Client: A glutamate sits where a helix gives way to an acidic loop in the flagellar protein FliT from Cohnella candidum. That protein is my target, and my binder is a nanobody.

Target sequence: MIRSDVSVHDAFRRMIETSEAILELDLEEEEDAERLGALQARQVALRVHIERAWSSAYRNDPEIHALTEKAYESERQVNDRLKAARQMFSNHLSKIQVGSRMKNAYHHEYSQAEGYFFDRKK

Starting nanobody: QVQLVESGGALVQPGGSLRLSCAASGFTSDFRRARWYRQAPGKEREWVAGMNIVTGSTSYEDSVKGRFTISRDDARNTVYLQMNSLKPEDTAVYYCNVKSGSSYWGQGTQVTVSS

Co-folded model of the target and the binder:
Amino acid sequence: MIRSDVSVHDAFRRMIETSEAILELDLEEEEDAERLGALQARQVALRVHIERAWSSAYRNDPEIHALTEKAYESERQVNDRLKAARQMFSNHLSKIQVGSRMKNAYHHEYSQAEGYFFDRKK
Amino acid sequence: QVQLVESGGALVQPGGSLRLSCAASGFTSDFRRARWYRQAPGKEREWVAGMNIVTGSTSYEDSVKGRFTISRDDARNTVYLQMNSLKPEDTAVYYCNVKSGSSYWGQGTQVTVSS
């Protein structure tokens, strides 16, 4: 749960930091594959917080524009990385020596993260 | 033959700075990632900072964000942890951990922050 006194600006900064933490992971390591789930849950919580605290005044805030663009780019990199990992798992279906870690990463990524941030543009 | 040697730990006053080094030798391939961990007396070892060499991304434990910076010198095969605005709760033995095929640990360097 994200504290209610976290600003929208800080929530975006934490989104970017969380994406960087995901990109630091080595998804072939079991401990890192488990951390992926917790980091994705943090991203969901941050998105919920931003949606609840959002107002139309932020549309003209240049700092929010810059943070949103950086958050978008970071999430795109995360999605590309996780999509590549998912494709690698599909290509190695008969060789599952690391598959349980990769399968867990694919399962979490597929159910939680794909494209969510930019769909909030309703 | 593979060795990691941490150095730079010292006694420092609160608000001070230290730079830890982790010198790597005996490796035949590049690091995939490097991390710093710490362990205070009577506590579990905790992750502090990490760097993924492949993606270039860095990441930090919440209590050290904005104060600590992980970096690397490829020419010297050395990983650093710059620690600024040190607090008594940063007191711990700091361990370097790198992965190059296998995962390797150093022996640790003591950091003590005391007034």

Consultant: That glutamate is the target's E24. Numbering runs sequentially along each chain, not by an antibody scheme. Every structure and binding effect here is computed, not measured. Each mutant carries replacements in the binder and is compared with the baseline, the best design so far.

Client: Following G56K, how does the binder compare with the starting design?

Consultant: It is predicted to bind better and becomes the baseline. The start has no reliable docking position, and K56, in CDR2, makes no lasting contact, so contacts don't explain the gain. Added positive charge may suit this acidic surface.

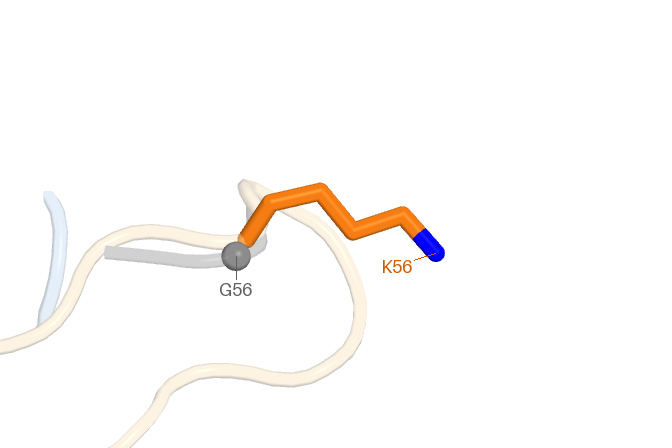
G56K, with no target residue near enough to draw; close-ups show old side chains in gray, new ones in orange and target residues in blue. These views use one predicted model apiece and draw its polar contacts as dashes; the discussion ignores those that don't recur across predictions.

Client: Rate S57A: helps, hurts, or neutral?

Consultant: It helps in the prediction, so it stays. In CDR2, S57 hydrogen-bonds to the target's E20 backbone and rests against L23. Alanine gives up that bond but nestles against E20, L23 and E24, suggesting that a small nonpolar group suits this helix face. The binder's T58 backbone gains a hydrogen bond to E20, while K99 loses its salt bridge to the target's D26.

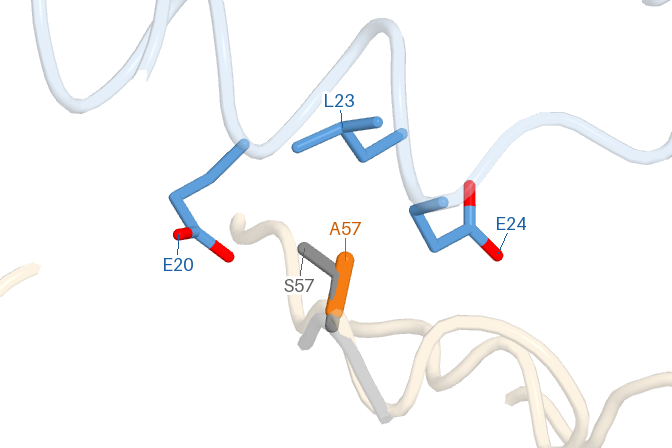
S57A with target residues E20, L23 and E24.

Client: What's the verdict on F31I/R33F/T58I?

Consultant: Favourable: predicted binding improves, and all three join the baseline. In CDR1, position 31 makes no lasting contact either way, while 33 trades a salt bridge with the target's E29 for packing against D26. I58 only grazes E20, without the earlier backbone bond. The binder's R35 gains a hydrogen bond to the target's E24 backbone and K99 regains D26, though R32 loses D26 and N52 loses its bonds to the E24 and L25 backbones. No single replacement can take the credit.

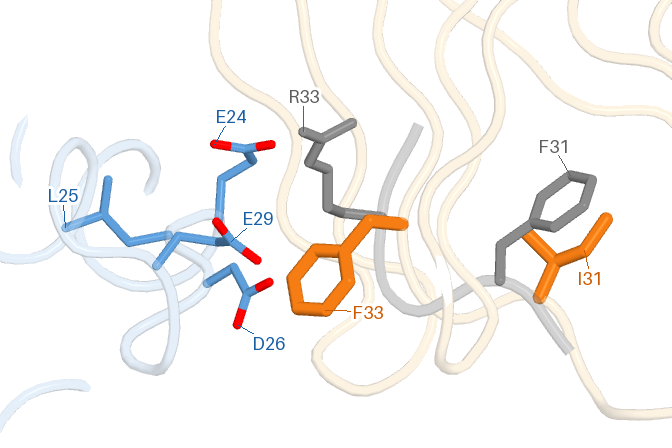
R33F and F31I with target residues E24, L25, D26 and E29.

Client: How does R35L/S59T compare with that baseline?

Consultant: It is predicted to bind far worse, with no dependable pose. The binder's R35 forms salt bridges with the target's E24 and D32 and hydrogen-bonds to the E24 backbone, none of which a leucine side chain can do. That is the likelier cause, though threonine also adds bulk where S59 meets the target's A21 and E24.

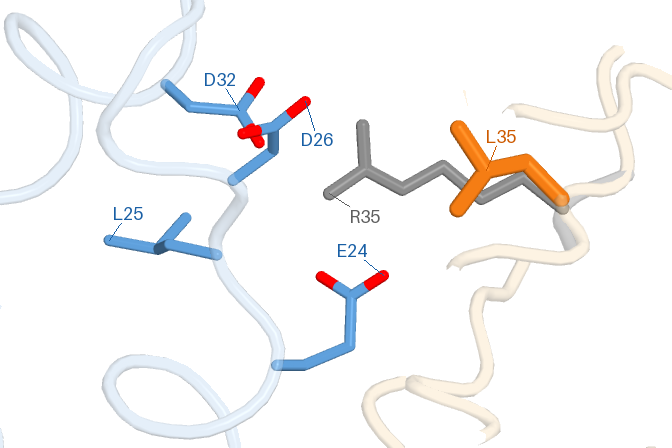
R35L, laid onto the earlier pose, with target residues E24, L25, D26 and D32.

Client: Does R32Y/F33R help or hurt?

Consultant: It hurts predicted binding. Y32 merely brushes the target's D26, and R33 swaps packing on D26 for salt bridges with E29 and D32. The binder's N52 regains its bonds to the target backbone, but R35 loses its own to E24. New salt bridges evidently don't guarantee a gain.

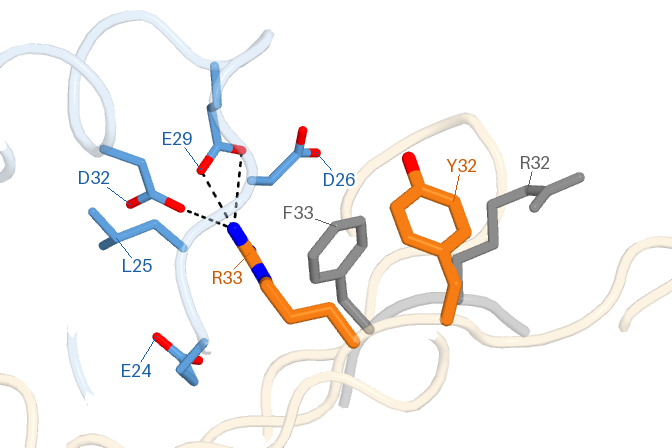
F33R and R32Y with target residues E24, L25, D26, E29 and D32.

Client: And the verdict on R35K/G50D?

Consultant: Very unfavourable in the model, which finds no convincing pose. Lysine keeps the charge but lacks arginine's broad hydrogen-bonding head, and aspartate puts an acid where G50 skims the target's E24. Either could be responsible.

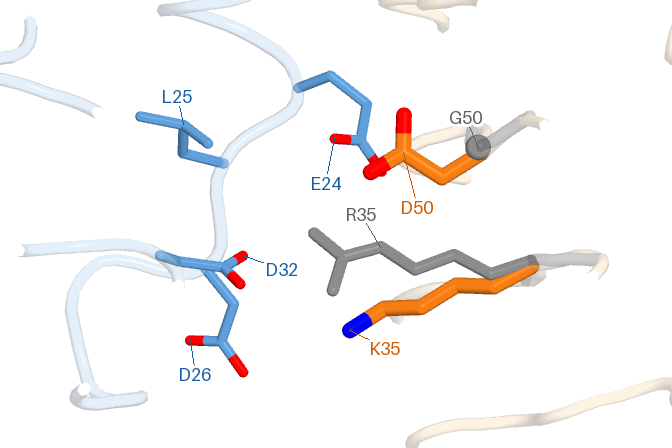
R35K and G50D, laid onto the earlier pose, with target residues E24, L25, D26 and D32.

Client: How does the binder fare after F33L/N52S/A57V?

Consultant: It is expected to bind far worse, and its placement becomes uncertain. Leucine removes the ring lying against the target's D26. Serine may be too short to copy N52's hydrogen bond to the L23 backbone, and valine may crowd alanine's spot on the helix.

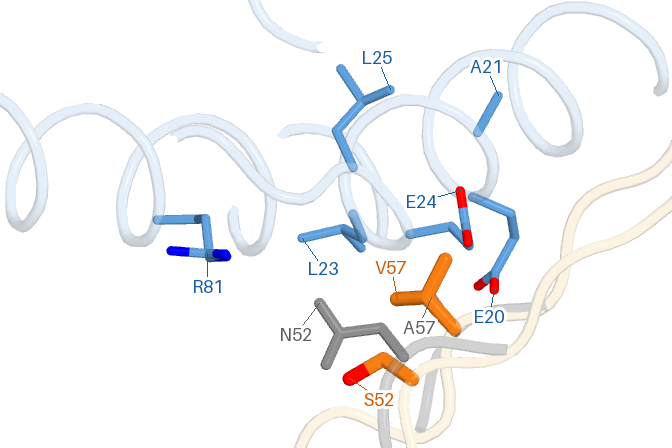
A57V and N52S, laid onto the earlier pose, with target residues E20, A21, L23, E24, L25 and R81.

Client: Rate I53Y/V54N.

Consultant: It helps, by prediction, and becomes the baseline. Neither CDR2 position holds a contact with the target before or after, so the interface offers no direct explanation. An effect on loop shape is possible.

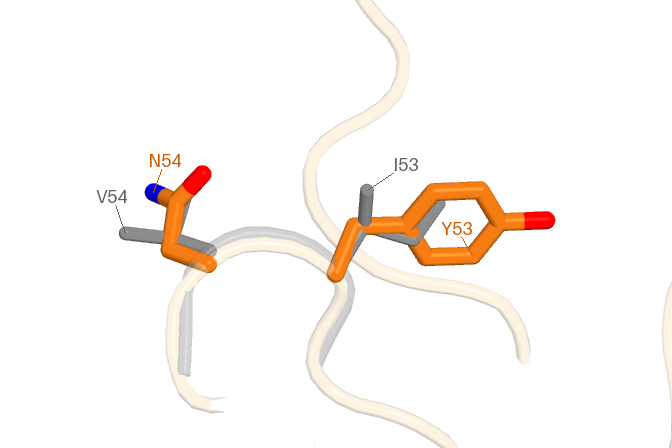
I53Y and V54N, with no target residue near enough to draw.

Client: What's the verdict on F33R/R35A/I58N?

Consultant: Unfavourable, with much weaker predicted binding and no settled pose. Alanine cannot replace the binder R35's hold on the target's E24 and D32, and arginine at 33 apparently doesn't compensate. The ring against D26 also goes, as does I58, which only grazes E20.

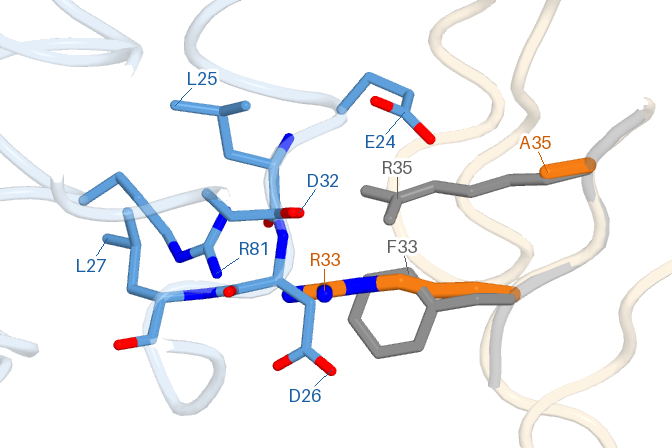
F33R and R35A, laid onto the earlier pose, with target residues E24, L25, D26, L27, D32 and R81.

Client: Following R35L/G50E/S59E, how does it compare?

Consultant: It is modelled to bind far worse, in a different pose. L35 has no lasting contact, and the new glutamates leave the target's E24 for its arginines: E50 pairs with the target's own R35 and R42, and E59 with R14. Swapping a positive charge for acids probably makes the acidic patch inhospitable.

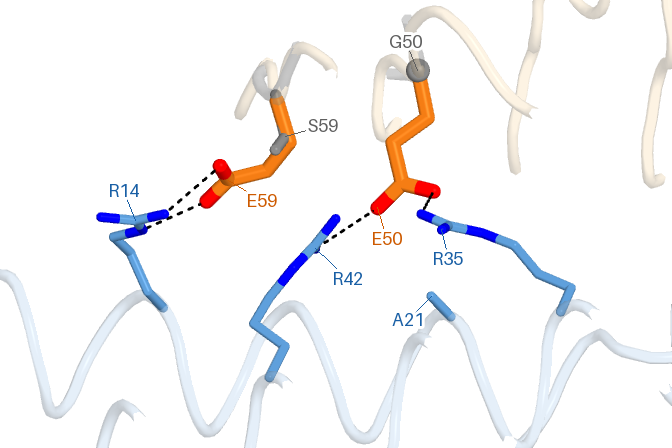
S59E and G50E, with the old binder laid onto the new pose, and target residues R14, A21, R35 and R42.

Client: Is F33R/G50Y/K99R helpful, harmful or neutral?

Consultant: Very harmful in the prediction, leaving no reliable pose. Tyrosine may not fit where glycine lies by the target's E24. The mutant also drops F33's ring and alters K99, the CDR3 lysine that bridges to the target's D26 and E29, so blame can't be assigned.

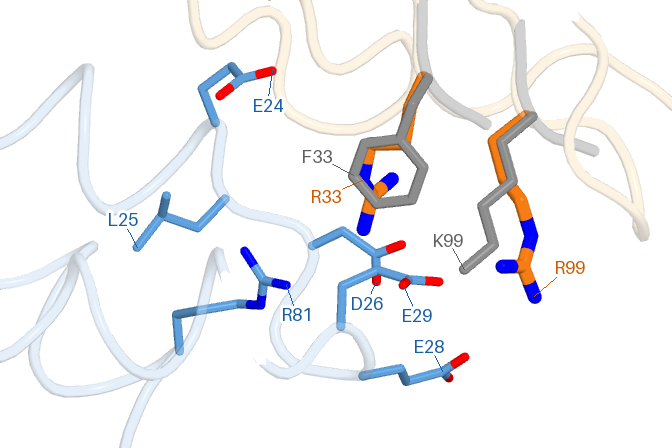
K99R and F33R, laid onto the earlier pose, with target residues E24, L25, D26, E28, E29 and R81.

Client: Your verdict on F33Y/K56G/A57G?

Consultant: Unfavourable: predicted binding weakens. Y33 still lies against the target's D26 and adds E29, but G57 only skims E20, L23 and E24, and G56 barely reaches E20. The binder's R32 gains a salt bridge to D26, while K99 loses that partner and D62 loses the target's R42. Losing alanine's methyl group plausibly loosens the fit.

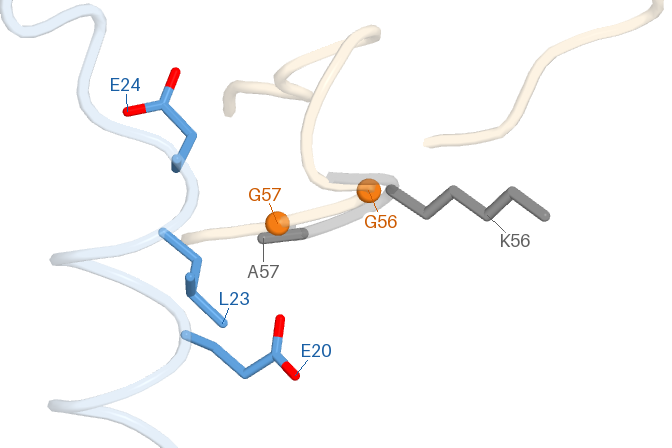
A57G and K56G with target residues E20, L23 and E24.

Client: How does F33R/M51K/T55M compare?

Consultant: It is predicted to bind worse. R33 again exchanges packing on the target's D26 for salt bridges with E29 and D32, while position 51 grazes E24 either way. M55 touches the target's L23 and R81 but lacks the hydroxyl that lets threonine bond to the L23 backbone, which may contribute.

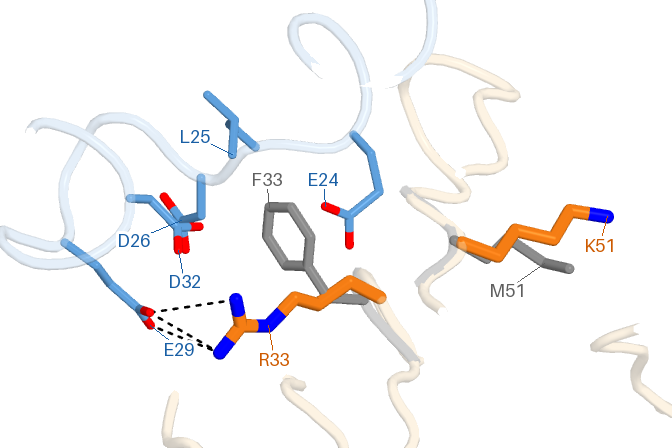
F33R and M51K with target residues E24, L25, D26, E29 and D32.

Client: Rate M51L.

Consultant: Neutral in the model, so the baseline keeps methionine. Both hydrophobic side chains hardly touch the target's E24, which fits the lack of change.

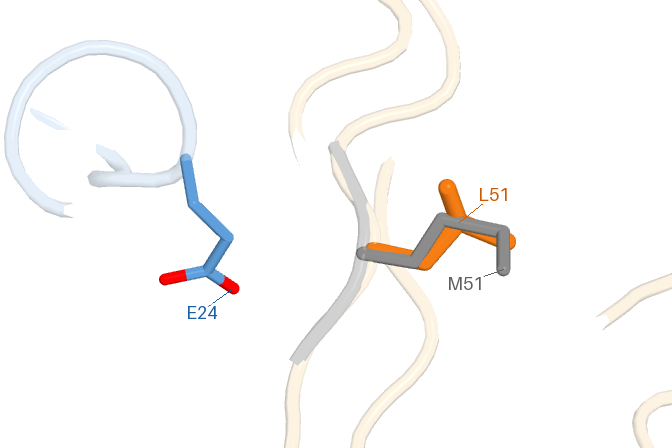
M51L with target residue E24.

Client: What about F33L/N52T/I58V?

Consultant: Unfavourable, with far weaker computed binding and no trustworthy pose. Once more the ring against the target's D26 disappears along with the amide that bonds to the L23 backbone. I suspect those losses more than trimming I58, which scarcely meets E20.

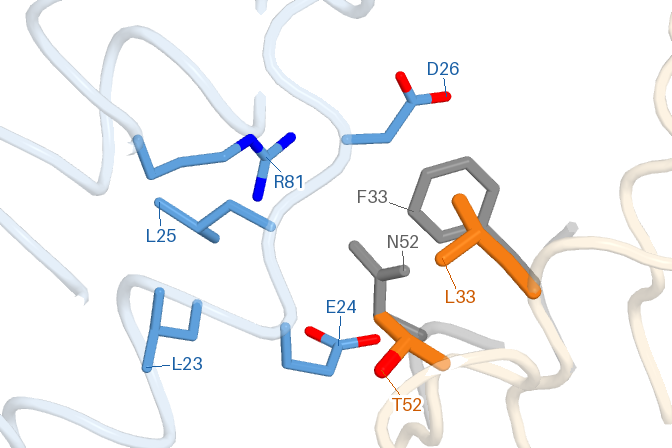
N52T and F33L, laid onto the earlier pose, with target residues L23, E24, L25, D26 and R81.

Client: Following R32Y/F33R/S103E, where does the binder stand?

Consultant: It is expected to bind worse. In this baseline R32 pairs with the target's E28, whereas tyrosine just brushes D26. R33 bridges to D26 and E29, but E103 in CDR3 brings a negative charge close to E29, which probably repels.

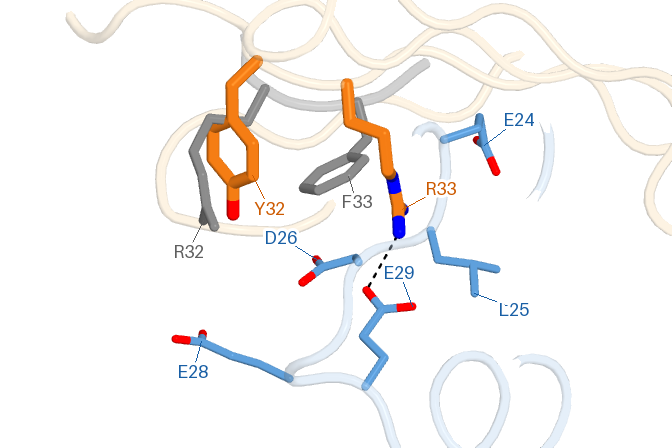
F33R and R32Y with target residues E24, L25, D26, E28 and E29.

Client: Rate F33K/K99Y.

Consultant: It hurts predicted binding badly. K33 stays against the target's D26 and bridges to E29 and D32, but Y99 only leans on E29, without lysine's salt bridges. The binder's D62 also loses the target's R42. A charge at 33 seems no substitute for one at 99.

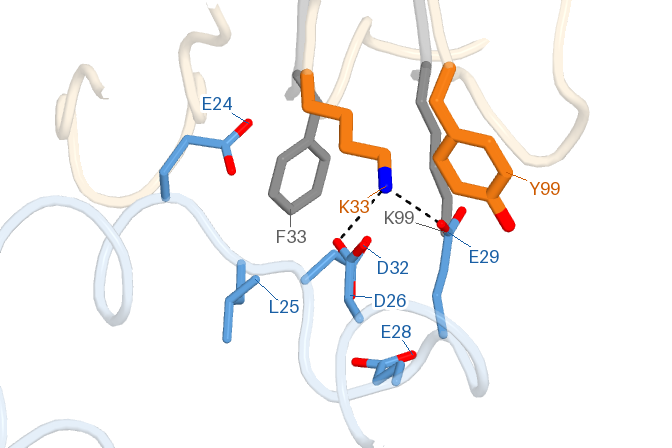
F33K and K99Y with target residues E24, L25, D26, E28, E29 and D32.

Client: The verdict on N52R/S59P?

Consultant: Strongly unfavourable in the prediction, with no clear docking position. Arginine may be too long for N52's place against the target's L23 and E24, and proline may distort the binder's strand where S59 meets A21 and E24.

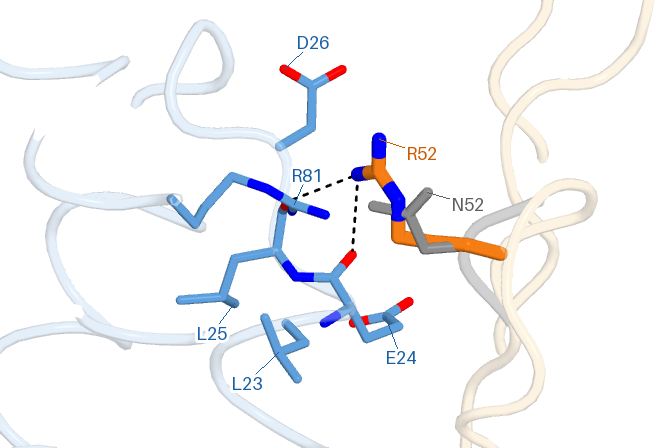
N52R with target residues L23, E24, L25, D26 and R81.

Client: How does F33Y/A57N/K99R compare?

Consultant: It is predicted to bind far worse. Y33 lies against the target's D26 and E29, but N57 keeps only L23, losing E20 and E24. R99 bridges to E29 without D26, which the binder's R32 picks up. N52 shifts its backbone bonding from L23 to E24 and L25. The larger residue at 57 may unseat CDR2, though it isn't isolated.

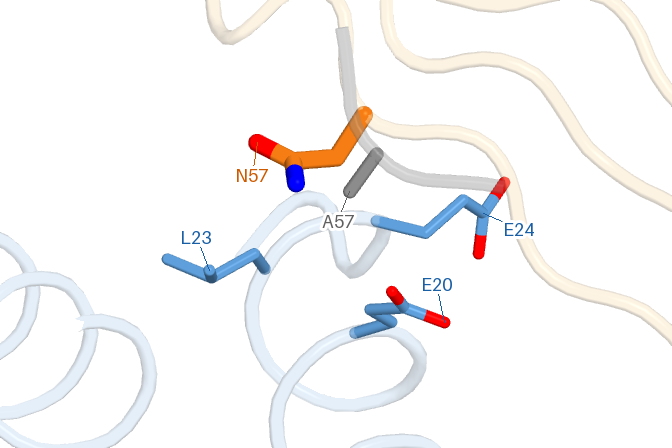
A57N with target residues E20, L23 and E24.

Client: Which design comes out best overall?

Consultant: The one carrying F31I/R33F/I53Y/V54N/G56K/S57A/T58I. It is predicted to bind far better than the start, with moderate confidence in its interface.

Its sequence: QVQLVESGGALVQPGGSLRLSCAASGFTSDIRFARWYRQAPGKEREWVAGMNYNTKAISYEDSVKGRFTISRDDARNTVYLQMNSLKPEDTAVYYCNVKSGSSYWGQGTQVTVSS

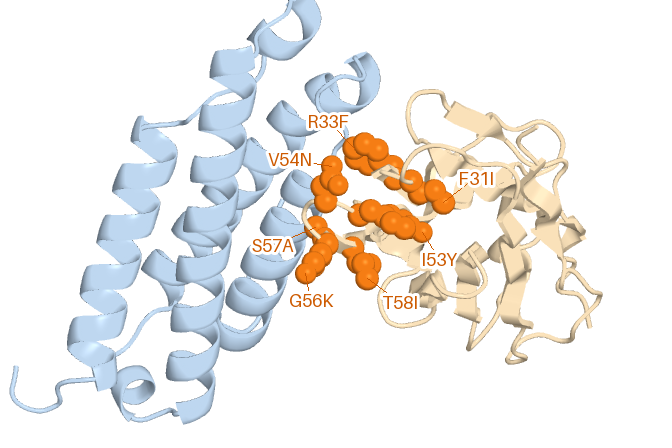
The final complex, with the target pale blue, the binder pale orange and side chains that differ from the start as orange spheres.

Client: So what does this target want from a binder?

Consultant: The predictions favor positive side chains at particular places on its acidic patch: binder R35 against E24 and D32, K99 against D26 and E29, and R32 near E28. At 33 they favor phenylalanine against D26, although basic residues there make salt bridges.

Along the helix, they favor compact side chains. Binder N52 and T55 hydrogen-bond to the target's L23 backbone, A57 fits against E20, L23 and E24, and S59 against A21 and E24. In the framework, D62 pairs with the target's R42 and K65 with E17. K56 and the Y53/N54 pair help without lasting contacts, and 51 tolerates leucine.

They argue against replacing binder R35, N52 or K99, enlarging G50, making A57 larger or smaller, or placing acids near the target's E24 and E29. Those warnings come from combined replacements, so each is an inference about one position.